Q: The target is 3-hydroxyacyl-[acyl-carrier-protein] dehydratase FabZ from Ehrlichia canis.

Target sequence: MQFNIQEIIKMIPHSYPFLLIDKVIACTPNESTIAVKNVTFNEPFFIGHFPGNPIMPGVLIVEAMAQACMICVISNDQGQNTQDYSVYFMSIELAKFRKPVIPGDTLIIEVNVTHKRNNTCKFQCHAQVENTLVAEAQILAMIKQNEA

Starting minibinder: GLRTESVVAYYDPESGDDLDEIFNEALEEYLKILKKIGFSDEELEEIKEEKEDFYEENKEDFLDPDDNYLYKTIDFRVPYNN

The predicted pose of the binder on its target:
Amino acid sequence: MQFNIQEIIKMIPHSYPFLLIDKVIACTPNESTIAVKNVTFNEPFFIGHFPGNPIMPGVLIVEAMAQACMICVISNDQGQNTQDYSVYFMSIELAKFRKPVIPGDTLIIEVNVTHKRNNTCKFQCHAQVENTLVAEAQILAMIKQNEA
Amino acid sequence: GLRTESVVAYYDPESGDDLDEIFNEALEEYLKILKKIGFSDEELEEIKEEKEDFYEENKEDFLDPDDNYLYKTIDFRVPYNN
């Protein structure tokens, strides 16, 4: 399944400027998601990070991974968001940052479910720019679905 | 207000830092924050166990000095409710 920005806005609670994922190019619910983030100079986080030397903060790369993880667990086999969710990310991010991410880069973010227990979900996440690994993280997420 | 949405600890394998100590201090702080925002003792214990298990499963990879990196982090995200 694929999702454009108008579909993503309806799926997760994030909004500008904290919604980082521009589109989803592949999603298999509860298995994997591949998402795209275009990194542009106009983004608000470049104001302070760093003057004259714009570098995307590592914590925001992990946030983009977490947004892809959320899409992965809340979508159904019809690509529809369930309206009844509460998301608790208990992020254990054993994160590694291998190369700086700068304006003009396109992040290809792949998140894969590695374990699922009760209402928790473990992910292995990778981010690439031009087929080069720039960051990786392991994310532990908690999803609480509220009954309608 | 002005608090971050995460408990973040930076780790450099070449520094000689005690990663277990860094992890445990970050986890303790995280659990205190979750308690303040309304997590039950049962929920906190489940979260603690999941994070300890995940850490033990992955700490050897995290300690690997031959790994090509700029820096490594532990980042415990405070959940938001929407």

A: All structures and binding changes discussed here are computational predictions, not observations.

Q: Should the binder's Lys72Asp mutant bind worse than the starting design, its parent?

A: Yes, it is predicted to be worse. Lys72, on the binder's second strand, rests against target Lys96. Aspartate might seem a natural partner for that lysine, but the mutant has no reliable pose to explain the loss.

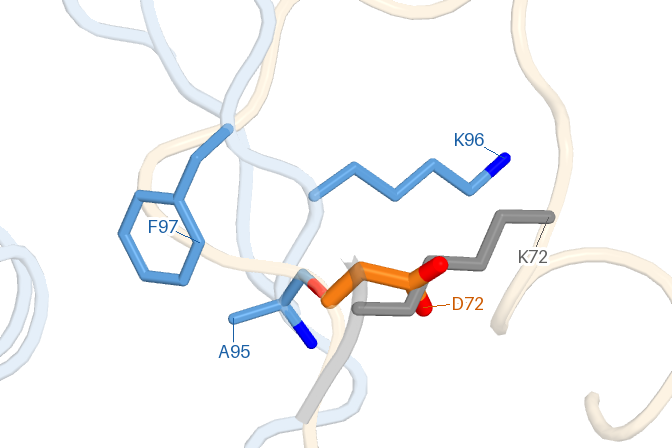
Lys72Asp overlaid on the parent's pose near target Lys96, with the old side chain gray, the new one orange and target residues blue. Each close-up shows one of several predicted models, with close polar atoms joined by dashes; only those that persist from model to model count as bonds in the text.

Q: Is Glu50Arg predicted to be the better binder?

A: No, predicted worse. Glu50, on the binder's second helix, forms a salt bridge with target Arg117. The mutant's placement is uncertain, but reversing the charge probably turns attraction into repulsion.

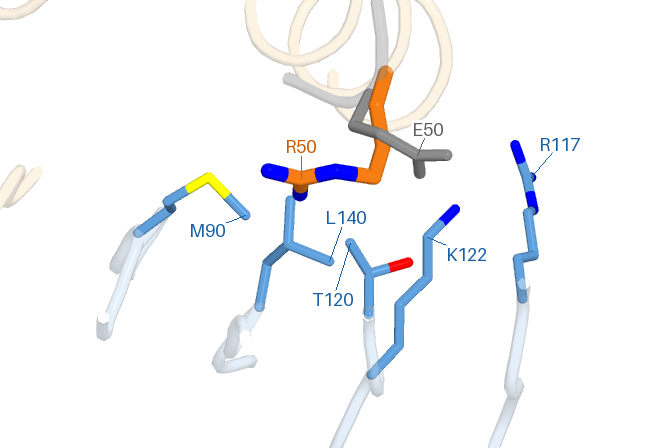
Glu50Arg overlaid on the parent's pose near target Arg117 and Lys122.

Q: Does Phe62Tyr raise, lower or preserve binding?

A: It lowers predicted binding. Phe62, on the same helix, lies against target Leu94. An added hydroxyl may suit that nonpolar contact poorly, though the new contacts are unresolved.

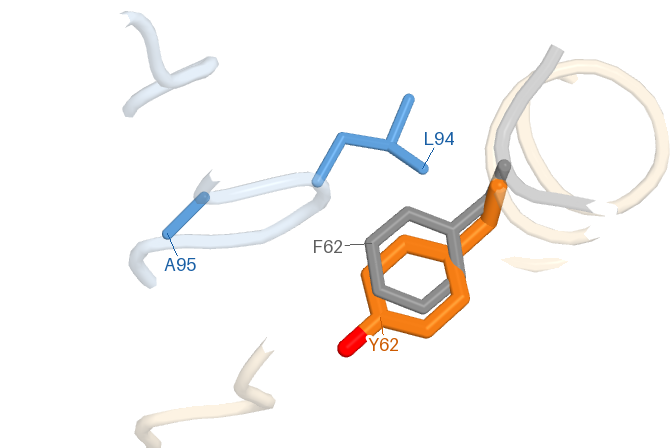
Phe62Tyr beside target Leu94 and Ala95.

Q: Should Phe54Trp bind worse than the parent?

A: Yes, weaker binding is expected. Binder Phe54 nestles among target Ile92, Lys122, Gln138, Ile139 and Leu140. The mutant finds no convincing fit, perhaps because tryptophan is too large for that space.

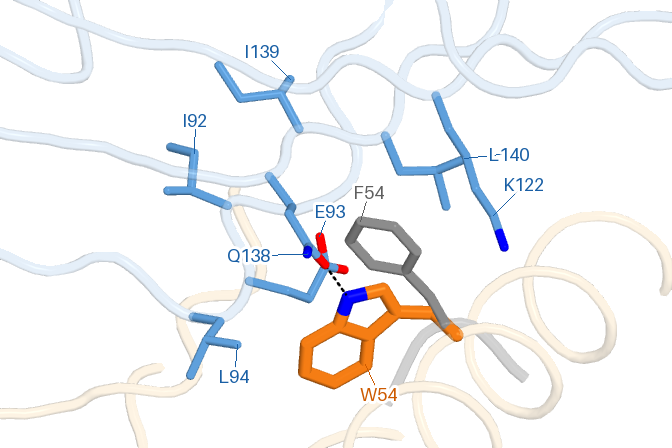
Phe54Trp among target Ile92, Lys122, Gln138, Ile139 and Leu140.

Q: Is Leu70Met predicted to bind better?

A: No, predicted comparable, so leucine stays. Either residue on the binder's second strand makes a backbone hydrogen bond with target Phe97 and touches target Arg98, Lys99 and Pro100. Similarly sized nonpolar side chains seem interchangeable here.

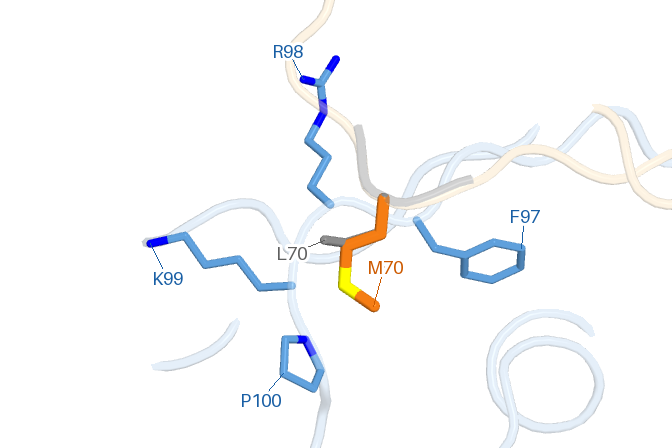
Leu70Met beside target Phe97, Arg98, Lys99 and Pro100.

Q: What does Lys72Glu do to binding?

A: It lowers it in the model. No dependable pose shows what replaces the contact with target Lys96. Both acidic substitutions lose, so a nearby positive charge is evidently insufficient reason to add a negative one.

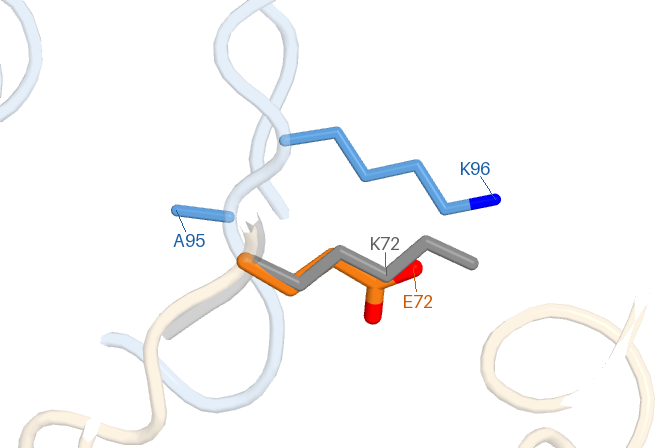
Lys72Glu beside target Ala95 and Lys96.

Q: Should Leu70Gln bind worse?

A: Yes, it is predicted worse, with no clear bound arrangement. Since methionine is tolerated, the contact along target Arg98, Lys99 and Pro100 probably favors a nonpolar side chain over a polar amide.

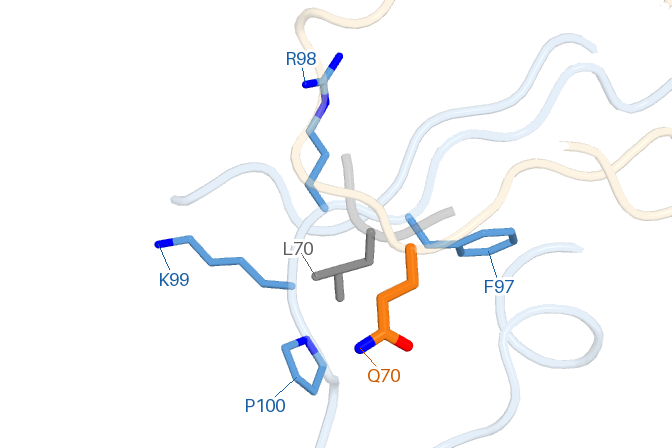
Leu70Gln overlaid on the parent's pose near target Arg98, Lys99 and Pro100.

Q: Is Thr73Asp expected to be the better binder?

A: No, it is expected to be worse. Binder Thr73 pairs its backbone with target Ala95. The mutant cannot be placed reliably, but aspartate generally suits strands poorly, and its charge may be unwelcome on this largely nonpolar patch.

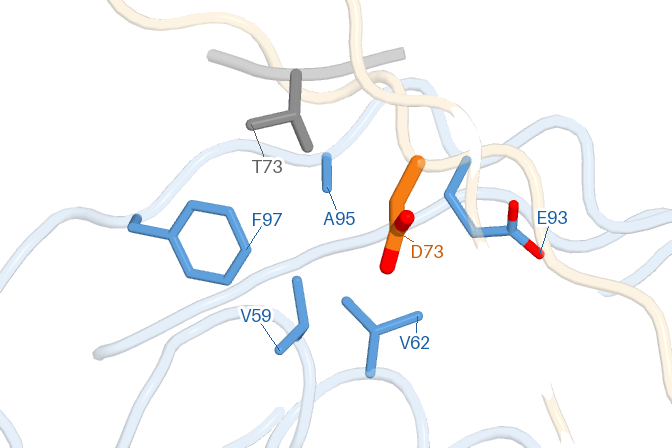
Thr73Asp overlaid on the parent's pose near target Val59, Glu93, Ala95 and Phe97.

Q: Does Thr73Met raise, lower or preserve binding?

A: It raises predicted binding and becomes the parent. Methionine keeps the backbone bond to target Ala95 and adds packing against target Val59, Ala95 and Phe97. Other contacts shift too: binder Lys51 gains a salt bridge with target Glu93, while binder Asp75 loses both its backbone bond and its like-charge encounter with that glutamate. The gain may come from the packing or from these rearrangements.

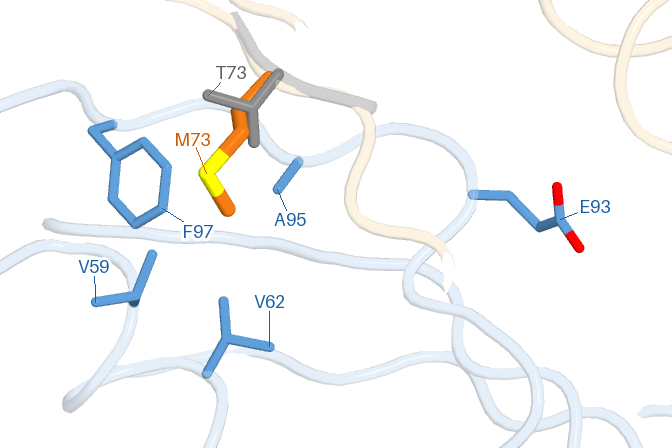
Thr73Met beside target Val59, Ala95 and Phe97.

Q: Should Asp75Arg bind worse than this new parent?

A: No, it is predicted to bind far better, and is carried forward. Asp75, on the binder's second strand, touches target Ile92 and bonds to its backbone. Arginine instead forms salt bridges with target Glu63 and Glu93 and restores the backbone bond to the latter. Matching this acidic patch with a positive charge likely explains the large gain. Binder Phe23, Lys51 and Phe54 also settle against target Ile92, though Lys51 gives up its salt bridge.

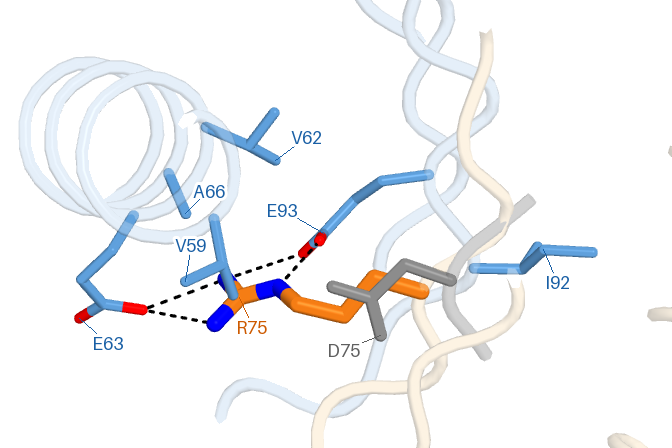
Asp75Arg near target Glu63, Ile92 and Glu93.

Q: Is Arg77Ser predicted to bind better?

A: Yes, predicted better, so it joins the parent. Binder Arg77 forms a salt bridge with target Glu63 and hydrogen bonds to target His14 and Phe89. Serine gives these up, keeps the backbone pairing with target Ser91, and adds hydrogen bonds to target Ser91 and Glu93. With binder Arg75 already engaging target Glu63, removing a second arginine may relieve crowding of positive charge.

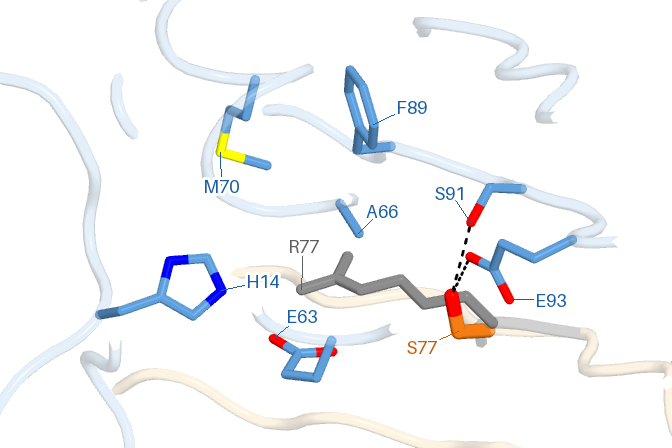
Arg77Ser among target His14, Glu63, Ser91 and Glu93.

Q: How does Lys51Phe affect binding?

A: It raises modelled binding and is kept. Lys51, on the binder's second helix, touches target Ile92 and hydrogen bonds to the backbone of target Met90. Phenylalanine spreads across target Met90, Ser91, Ile92, Leu140 and Met142. This mostly hydrophobic surface probably prefers a nonpolar partner to a charged one.

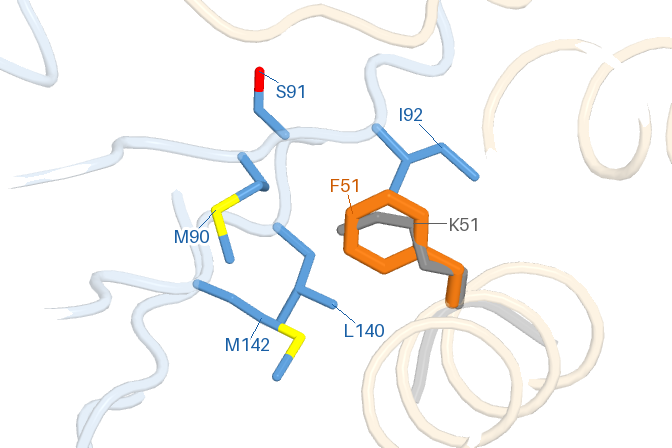
Lys51Phe against target Met90, Ile92, Leu140 and Met142.

Q: Should Tyr30Phe bind worse than the parent?

A: No, the prediction is about the same, and tyrosine stays. On the binder's first helix, it only grazes target Met90 and Ser91, and phenylalanine makes no lasting contact. The hydroxyl seems to contribute little.

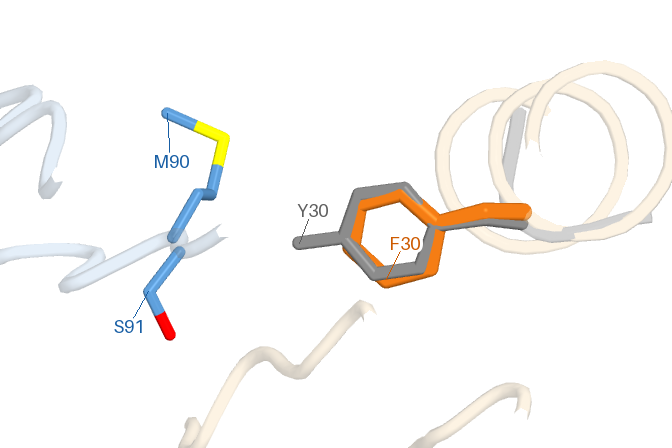
Tyr30Phe near target Met90 and Ser91.

Q: Is Phe51Ile expected to be the better binder?

A: No, predicted comparable, so phenylalanine remains. Isoleucine retains only the contacts with target Ile92 and Met142, suggesting that hydrophobic character matters more here than the ring's wider reach.

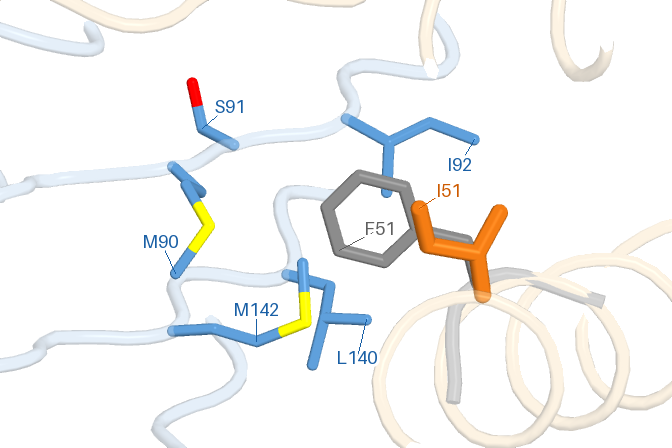
Phe51Ile beside target Met90, Ile92 and Met142.

Q: Does Ser77Phe raise, lower or preserve binding?

A: It preserves predicted binding, and serine stays. Phenylalanine keeps the backbone bond to target Ser91 and trades serine's other hydrogen bonds for packing against target Phe18 and Glu63. That such different residues do equally well suggests the earlier gain comes mainly from removing arginine.

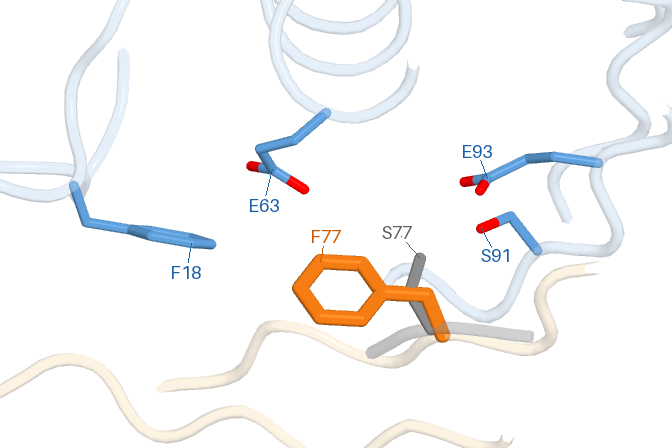
Ser77Phe near target Phe18, Glu63, Ser91 and Glu93.

Q: Should Met73Ala bind worse?

A: No, computed binding is about the same, leaving the parent unchanged. Alanine keeps the backbone bond to target Ala95 but loses the packing against target Val59 and Phe97. Binder Val8 and Tyr10 now reach that valine and may compensate, so methionine's bulk appears dispensable in this parent.

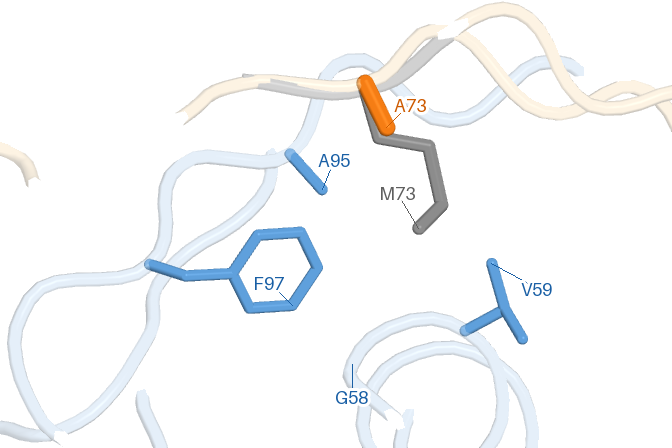
Met73Ala near target Val59, Ala95 and Phe97.

Q: Which design is best overall?

A: The one carrying Lys51Phe, Thr73Met, Asp75Arg and Arg77Ser. It is predicted to bind far better than the start, with a confidently modelled interface.

Final sequence: GLRTESVVAYYDPESGDDLDEIFNEALEEYLKILKKIGFSDEELEEIKEEFEDFYEENKEDFLDPDDNYLYKMIRFSVPYNN

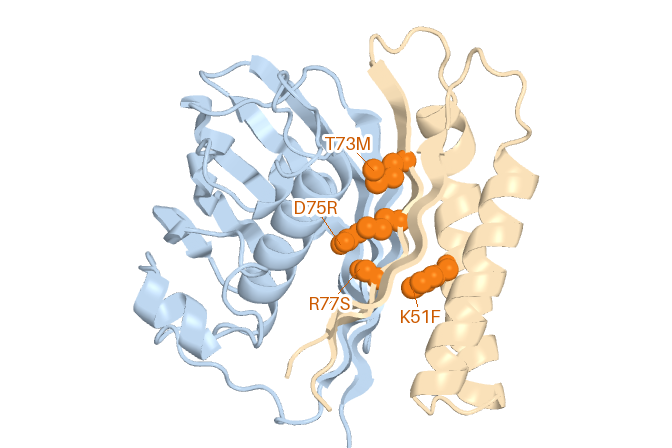
The final complex, with the target pale blue, the binder pale orange and side chains that differ from the start as orange spheres.

Q: What does this target want from a binder?

A: The predictions favor a binder strand, spanning positions 70 to 77, whose backbone pairs with target Phe97, Ala95, Glu93 and Ser91. Along it, the largest gain comes from arginine at 75, facing target Glu63 and Glu93. Leucine or methionine suits 70, methionine or alanine suits 73, and serine or phenylalanine suits 77.

On the binder's second helix, they favor phenylalanine or isoleucine at 51 against target Ile92 and Met142, with binder Phe54 and Phe62 covering the surface around target Leu94.

They disfavor acidic residues at binder position 72, aspartate at 73 or 75, glutamine at 70, lysine at 51, arginine at 50, and a second arginine at 77 beside Arg75. Even the conservative-looking Phe54Trp and Phe62Tyr are predicted to weaken binding.